Binding cysteine synthase with an antibody Fv

The target is cysteine synthase from Bacillales, possibly a single domain of it: MLSKWLTSLEENGVKVETVIEKTELVEGDILNGSVYVTSLTEDEEDKIDYISLLVLCEELDGEFSIIGKHSFQLVGGIRSKDGEIIPFEIIPDERWVCGKDEQLIFQTTVVFLDGVEIEEKGVITYSAME

The starting binder is an antibody Fv: VH: EVQLVQSGAEVKKPGASVKVSCKASGYTFTGYYMHWVRQAPGQGLEWIGGIDPKFGYTVYRRKFQGRVTMTADTSTSTVYMELSSLRSEDTAVYYCAREYGGSALDVWGQGTLVTVSS VL: DVQVTQSPSSLSASVGDRVTITCRSSQSGGKGIKQDNLSWYLHKPGKAPQLLIYETSNRASGVPDRFSGSGSGTDFTLTISSLQPEDFATYYCMQDILHVKTFGQGTKVEIK

Modelled complex:
Amino acid sequence: MLSKWLTSLEENGVKVETVIEKTELVEGDILNGSVYVTSLTEDEEDKIDYISLLVLCEELDGEFSIIGKHSFQLVGGIRSKDGEIIPFEIIPDERWVCGKDEQLIFQTTVVFLDGVEIEEKGVITYSAME
Amino acid sequence: EVQLVQSGAEVKKPGASVKVSCKASGYTFTGYYMHWVRQAPGQGLEWIGGIDPKFGYTVYRRKFQGRVTMTADTSTSTVYMELSSLRSEDTAVYYCAREYGGSALDVWGQGTLVTVSS
Amino acid sequence: DVQVTQSPSSLSASVGDRVTITCRSSQSGGKGIKQDNLSWYLHKPGKAPQLLIYETSNRASGVPDRFSGSGSGTDFTLTISSLQPEDFATYYCMQDILHVKTFGQGTKVEIK
């Protein structure tokens, strides 16, 4: 149960934090985590359009390939004073065996209703073999 | 193999709601987003939104936000799309489609005709 | 909002012709991302759409090798190297940005 903070974003009076169960995955594992969305103001106004989670493989040329993704919208906005907790799962496949030193990039993107996008990246690893 | 089977055609009055179902088989239902796409007569394909069937989280195209609700029932491997406050321009064939590999829609349901007329 | 425009809106061609359809998006698939999440579909009246190409250039299972896709950034092309009778249909591109999907308006390929 040692969850790790992977990304943390703050913009437009909201804070979005992604926490995963473990950062070192092997074949057969599922990437499990939660997104924590907290309003930093007393305003009930919903400012987030949607949140997207990406798993990226860095190619040799420095570009990234998308090998996993998960997106969602907050129905009814942020209603709790303690914020919202949004569990997620992303199921690995053969494309997750890629990149340098078994490293993959996890990216959280927050898209706001005014069109602003912010993003932050964290690192995970995935091994096909034990 | 992988199949998506949709509910039958619907005829509705303006202002009503419609709920279309899409039953999935042949794959791990909870592992992939399901999407809804429509085609009105004489028009192209229009994406409506998608749902994560495990957790019920959704992403809708902005023009449908507030009128569309997508839900999933994991016990029956079925997703639903409900569109409210129907207008004549909502007359269309509605498709469900599974997202797989590279964010493409690889398997499609057979389509459901929804007709909105006075 | 992302806009996706196909060219031409329609074309007439004969069996055996090389056909090229273009797709232009107002927004690229993501900063520093090699994969442009751009896919191509074939649609015939009375049938569900069929995936042809995913991730710009990869043929879906069972799709003949006369179909090919190319492009990057905001500009993409579907090519049919030798048109067959079964290829007369309407073709759509679709761009995915963070699960939000936008179709082009379609290109109808008709018998000349």
């Amino acid at each position: 149960m040692l969850s790790k903070w992977l990304t943390s974003l703050e913009e437009n009076g909201v804070k979005v934090e992604t926490v995963i169960e473990k950062t070192e995955l092997v074949e057969g594992d599922i990437l499990n985590g939660s997104v924590y969305v907290t309003s930093l103001t007393e305003d009930e106004e919903d400012k987030i359009d949607y949140i997207s989670l990406l798993v990226l493989c860095e190619e040799l040329d420095g570009e990234f390939s998308i090998i996993g993704k998960h997106s969602f919208q907050l129905v009814g906005g942020i209603r709790s004073k303690d914020g919202e907790i949004i569990p997620f799962e992303i199921i690995p496949d053969e494309r997750w065996v890629c990149g340098k030193d078994e490293q993959l990039i996890f990216q959280t993107t927050v898209v706001f209703l005014d069109g602003v996008e912010i993003e932050e990246k964290g690192v995970i690893t995935y091994s096909a073999m034990e | 193999e992988v199949q998506l089977v949709q509910s039958g055609a619907e005829v509705k009055k303006p202002g009503a709601s419609v709920k279309v179902s899409c039953k999935a088989s042949g794959y791990t239902f909870t592992g992939y987003y399901m999407h809804w796409v429509r085609q009105a007569p004489g028009q192209g394909l229009e994406w409506i939104g998608g749902i994560d069937p495990k957790f019920g989280y959704t992403v809708y195209r902005r023009k449908f936000q507030g009128r569309v609700t997508m839900t999933a029932d994991t016990s029956t491997s079925t997703v639903y799309m409900e569109l409210s406050s129907l207008r004549s321009e909502d007359t269309a064939v509605y498709y469900c489609a599974r997202e797989y590999g590279g964010s493409a829609l690889d398997v499609w349901g057979q389509g459901t005709l929804v007709t909105v007329s006075s | 909002d992302v806009q996706v425009t196909q060219s031409p809106s329609s074309l007439s061609a004969s069996v055996g012709d090389r056909v090229t359809i273009t797709c232009r998006s107002s927004q690229s698939g993501g900063k520093g991302i090699k994969q442009d999440n751009l896919s191509w579909y074939l649609h015939k009246p009375g049938k569900a759409p069929q995936l042809l190409i995913y991730e710009t250039s990869n043929r879906a299972s069972g799709v003949p090798d006369r179909f090919s896709g190319s492009g990057s950034g905001t500009d993409f092309t579907l090519t049919i190297s030798s048109l067959q009778p079964e290829d007369f249909a309407t073709y759509y591109c679709m761009q995915d940005i963070l699960h939000v999907k936008t179709f082009g308006q379609g290109t109808k390929v008709e018998i000349k």

The site lies mostly on the target's strands. It centres on the stretch from E63 to Q73, with Y50, I86 to E89 and the helix residue R95 around it. Numbering runs sequentially along each chain and follows no antibody scheme.

All structures and binding outcomes here come from computation, not measurement. Each variant makes one edit to the running best, initially the starting binder, and is compared with it.

1. Is the binder weaker or stronger with heavy-chain G102->L? Stronger, by prediction. The glycine in CDR-H3 only grazes target R95. Leucine rests against target I66, I67, G68 and R95, and its backbone hydrogen-bonds to target K69. Covering this largely nonpolar patch probably outweighs the losses elsewhere, which include a hydrogen bond from heavy-chain S103 to target K69. The edit is kept.

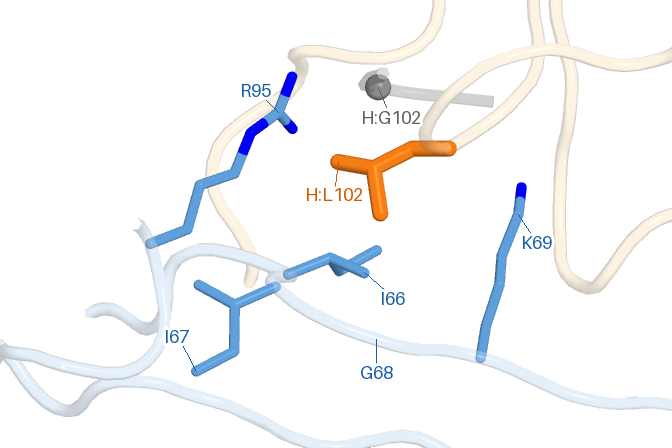
Heavy-chain G102->L, with the old residue in gray, the new in orange, and target I66, I67, G68, K69 and R95 in blue. The close-ups each come from a single predicted structure, whose polar contacts are dashed; some don't hold up in repeat predictions, and the text doesn't count them.

2. Does binding survive light-chain Q35->N intact? Yes, and it is predicted to improve. This CDR-L1 glutamine touches the target in the starting design but has no stable contact in the running best. Asparagine lies against target S65 and hydrogen-bonds to the backbone of target I66. Being one carbon shorter, it may hold its amide more steadily beside the strand. The edit carries forward.

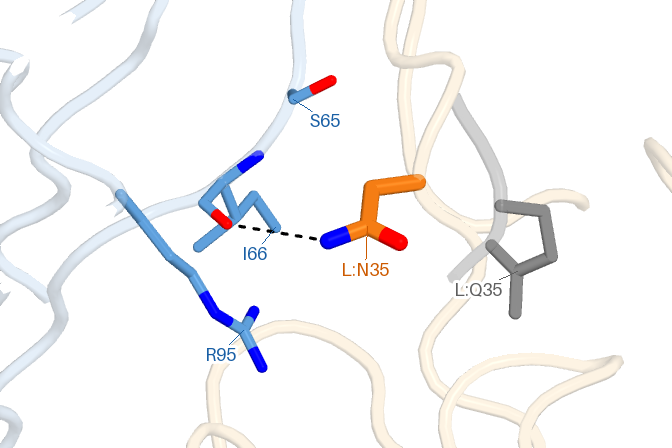
Light-chain Q35->N beside target S65, I66 and R95.

3. Would heavy-chain E99->Y strengthen the binder's grip? No, it weakens the modelled grip. The CDR-H3 glutamate has no persistent contact in the running best, and tyrosine only brushes target K69. The light chain gains contacts, but heavy-chain L102 loses its backbone hydrogen bond to target K69, and heavy-chain R62 leaves target L113. Glutamate pairs with K69 in the starting design, so negative charge may suit this spot better than a bulky ring. Glutamate stays.

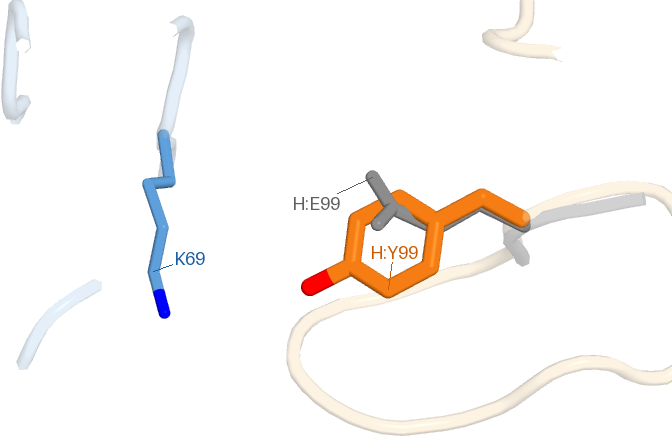
Heavy-chain E99->Y beside target K69.

4. True or false: compared with the running best, light-chain E55->Y changes binding very little. False; predicted binding deteriorates. The CDR-L2 glutamate forms a salt bridge with target R95, whereas tyrosine makes only glancing contact with target I66 and R95. The neutral ring apparently offers too little to replace the charge pair. The edit is dropped.

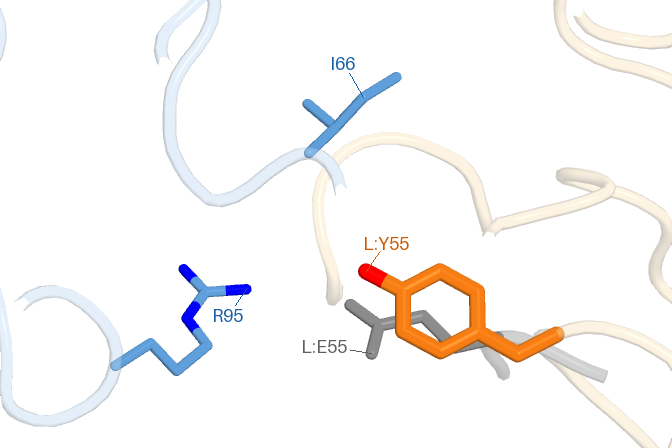
Light-chain E55->Y with target I66 and R95.

5. Weaker or stronger: the binder with heavy-chain L102->Y? Weaker, as computed. Tyrosine preserves the backbone hydrogen bond to target K69 and still lies along target I67 to K69, but it loses leucine's contacts with target I66 and R95. Heavy-chain Y57 also loses a hydrogen bond to the backbone of target P87. A flat ring seems to fit this patch less well than a branched side chain. Leucine stays.

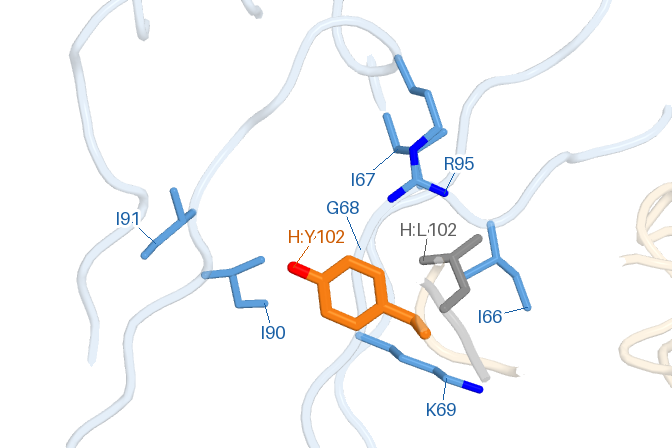
Heavy-chain L102->Y with target I66 to K69, I90, I91 and R95.

6. Does binding come through light-chain L98->K intact? No, it is predicted to weaken. The CDR-L3 leucine sits against target Y50, S52 and T109. Lysine retains the T109 contact, makes a backbone hydrogen bond to Y50 and forms salt bridges with target E117 and E119, but gives up the packing on Y50 and S52. Charged groups must shed water to pair, so the new bridges may not repay that loss. The running best is unchanged.

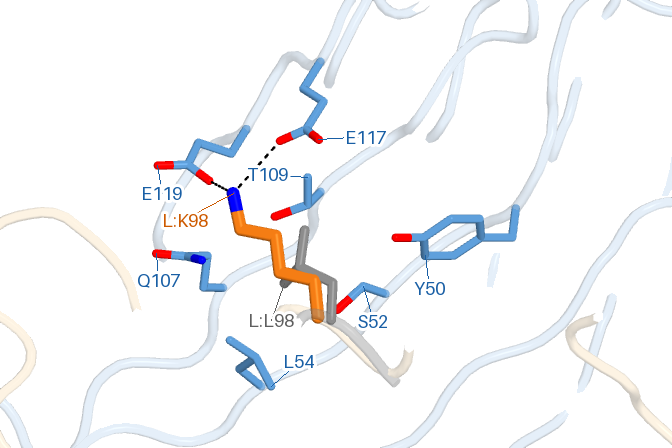
Light-chain L98->K among target Y50, S52, T109, E117 and E119.

7. Would heavy-chain S103->Y tighten the hold on the target? No, the predicted hold weakens. Serine in CDR-H3 scarcely reaches target K69, while tyrosine presses against target I66 and K69. These added contacts do not explain the result, although the ring might crowd the space around the lysine. Serine is retained.

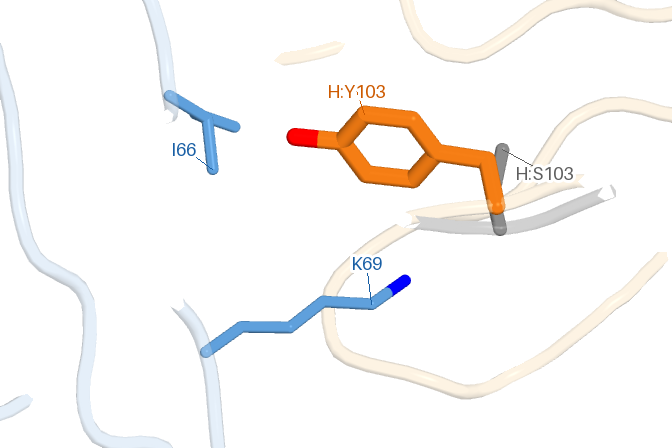
Heavy-chain S103->Y beside target I66 and K69.

8. True or false: light-chain E55->S makes little difference to binding. False; computed binding deteriorates. The salt bridge to target R95 disappears, and serine finds no lasting contact in its place. A large and a small neutral residue both fall short here, which suggests that the charge is what matters. Glutamate remains.

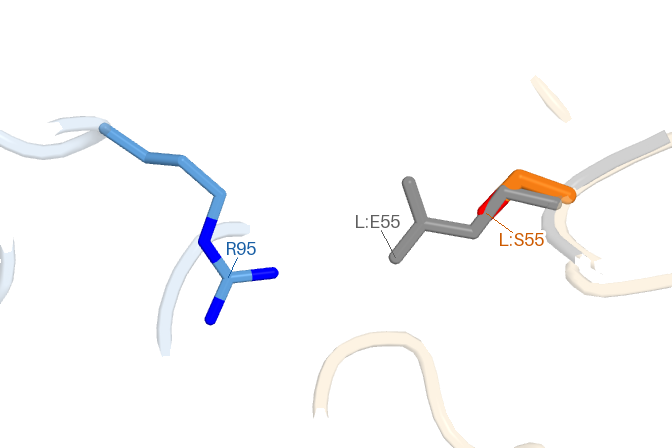
Light-chain E55->S with target R95.

9. Does heavy-chain L102->P make the binder weaker or stronger? Weaker, in the prediction. Proline keeps the contact with target I66 and the backbone hydrogen bond to target K69, but loses leucine's packing against target I67, G68, K69 and R95. Like tyrosine, it covers only part of the patch, and it may also constrain the loop. The edit is set aside.

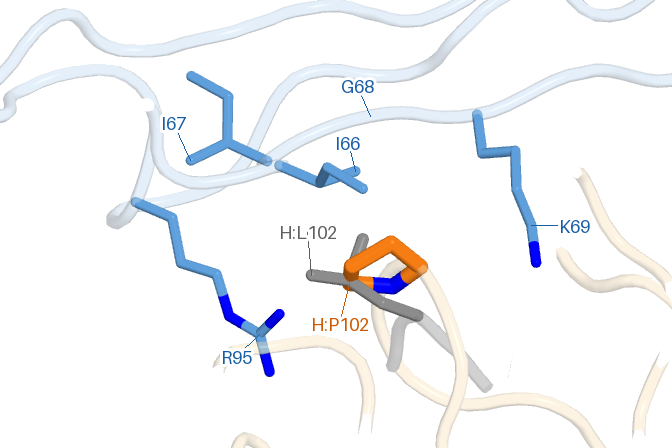
Heavy-chain L102->P with target I66 to K69 and R95.

10. Does binding survive light-chain H99->G intact? Yes, and modelled binding improves. The CDR-L3 histidine lies against target K69, H70 and S71, hydrogen-bonding to S71 and the H70 backbone. Glycine merely skims K69 and S71, and heavy-chain Q65 loses a hydrogen bond to target Q73. The contacts do not account for the gain; one possibility is that glycine relieves strain in the loop. This variant becomes the running best.

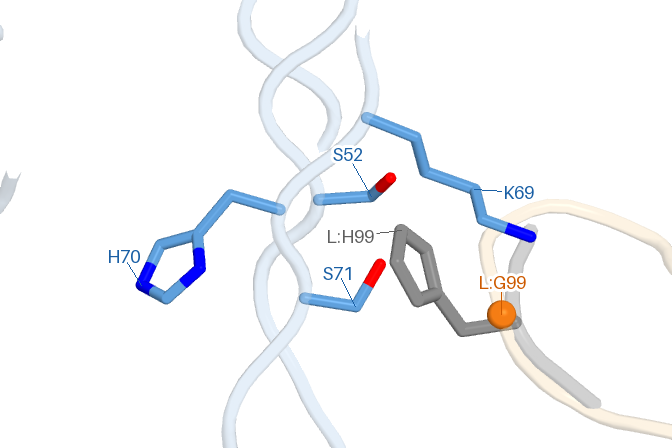
Light-chain H99->G beside target S52, K69, H70 and S71.

11. Would heavy-chain Y33->F strengthen the grip? No, predicted binding stays roughly where it was. The CDR-H1 tyrosine hydrogen-bonds to target H70 and the backbone of target K69. Phenylalanine, lacking the hydroxyl, simply leans on H70. Gains elsewhere may compensate: heavy-chain D52 and Q65 hydrogen-bond to target H70 and Q73 respectively, and heavy-chain E99 pairs with target K69. The running best keeps tyrosine.

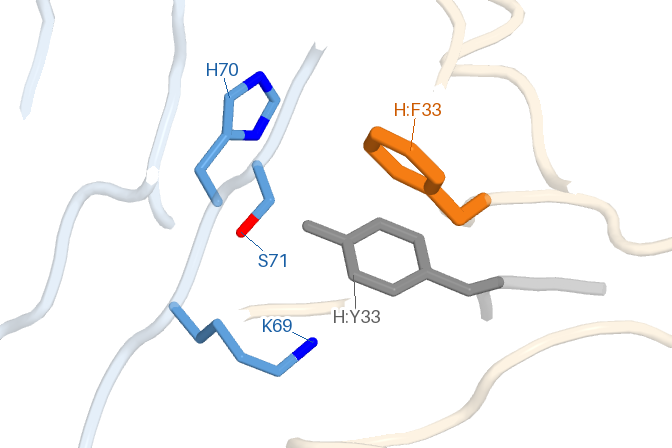
Heavy-chain Y33->F with target K69, H70 and S71.

12. True or false: heavy-chain Y57->Q leaves binding much the same. False; binding is predicted to improve. The CDR-H2 tyrosine rests on target F72, I86 and P87. Glutamine still meets F72 and I86, and adds hydrogen bonds to target H70 and the P87 backbone. Its flexible amide seems to satisfy polar groups at the edge of this nonpolar patch while preserving much of the packing. The edit is kept.

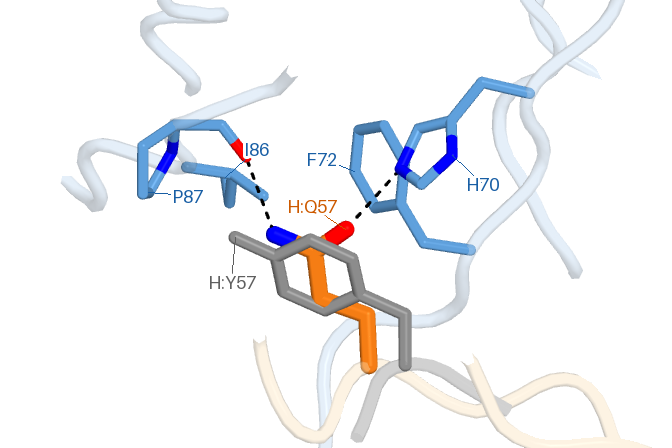
Heavy-chain Y57->Q among target H70, F72, I86 and P87.

13. Weaker or stronger: the binder with light-chain G32->E? Neither; the prediction is about the same. Both residues make a backbone-to-backbone hydrogen bond from CDR-L1 to target F64. That bond needs no side chain, which probably explains the tolerance. Glycine stays.

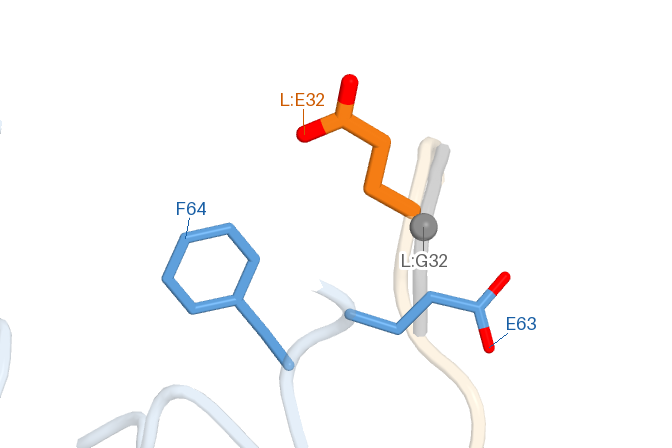
Light-chain G32->E beside target E63 and F64.

14. Does binding remain intact after light-chain N37->L? Yes, and it is expected to improve. The CDR-L1 asparagine hardly meets target I66, whereas leucine settles against target I66 and K69. Elsewhere, heavy-chain E99 gains a salt bridge with target K69, and heavy-chain L102 loses its packing against target R95. Leucine plausibly suits the nonpolar surface formed by the isoleucine and the lysine's carbon chain. The edit is kept.

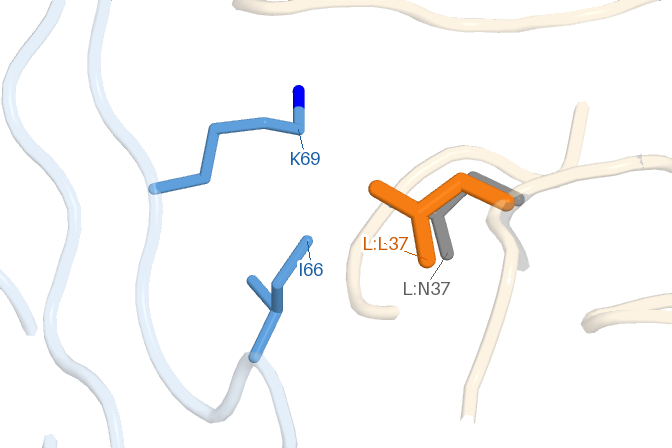
Light-chain N37->L with target I66 and K69.

The best design overall combines heavy-chain G102->L and Y57->Q with light-chain Q35->N, H99->G and N37->L. It is predicted to bind far better than the starting binder.

Its sequence is: VH: EVQLVQSGAEVKKPGASVKVSCKASGYTFTGYYMHWVRQAPGQGLEWIGGIDPKFGQTVYRRKFQGRVTMTADTSTSTVYMELSSLRSEDTAVYYCAREYGLSALDVWGQGTLVTVSS VL: DVQVTQSPSSLSASVGDRVTITCRSSQSGGKGIKNDLLSWYLHKPGKAPQLLIYETSNRASGVPDRFSGSGSGTDFTLTISSLQPEDFATYYCMQDILGVKTFGQGTKVEIK

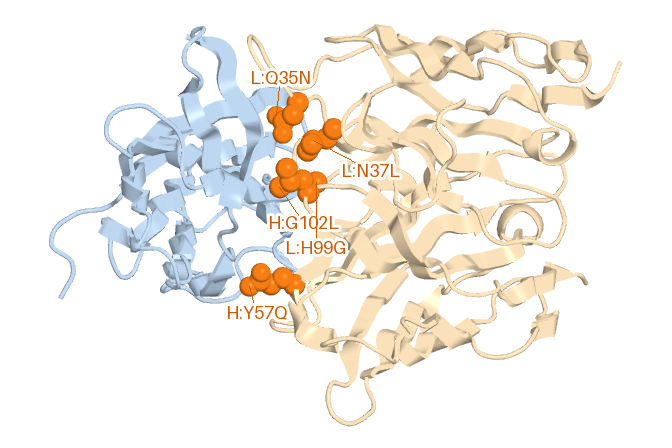
The whole final complex, with the target in pale blue, the binder in pale orange and the side chains that differ from the start as orange spheres.

Against this target, the predictions favor branched, nonpolar side chains over target I66 to K69, supplied by leucines at heavy-chain 102 and light-chain 37. They also favor leucine at light-chain 98, against target Y50, S52 and T109. Amides do well where the target's backbone is within reach, with asparagine at light-chain 35 and glutamine at heavy-chain 57. Glycine is preferred to histidine at light-chain 99, for reasons that remain unclear.

The predictions also favor acidic partners for the site's basic residues: light-chain E55 for target R95, and heavy-chain E99, alongside light-chain D96, for target K69. Light-chain 32 binds through its backbone and accepts glycine or glutamate, while heavy-chain 33 accepts tyrosine or phenylalanine. The modelled interface also includes heavy-chain K54 and F55 against target E89, and heavy-chain T58 to Y60 against target Q73, though no variant tests them.

The edits to avoid, by these predictions, are neutralizing light-chain 55, placing lysine at light-chain 98, putting proline at heavy-chain 102, and introducing tyrosine at heavy-chain 99, 102 or 103.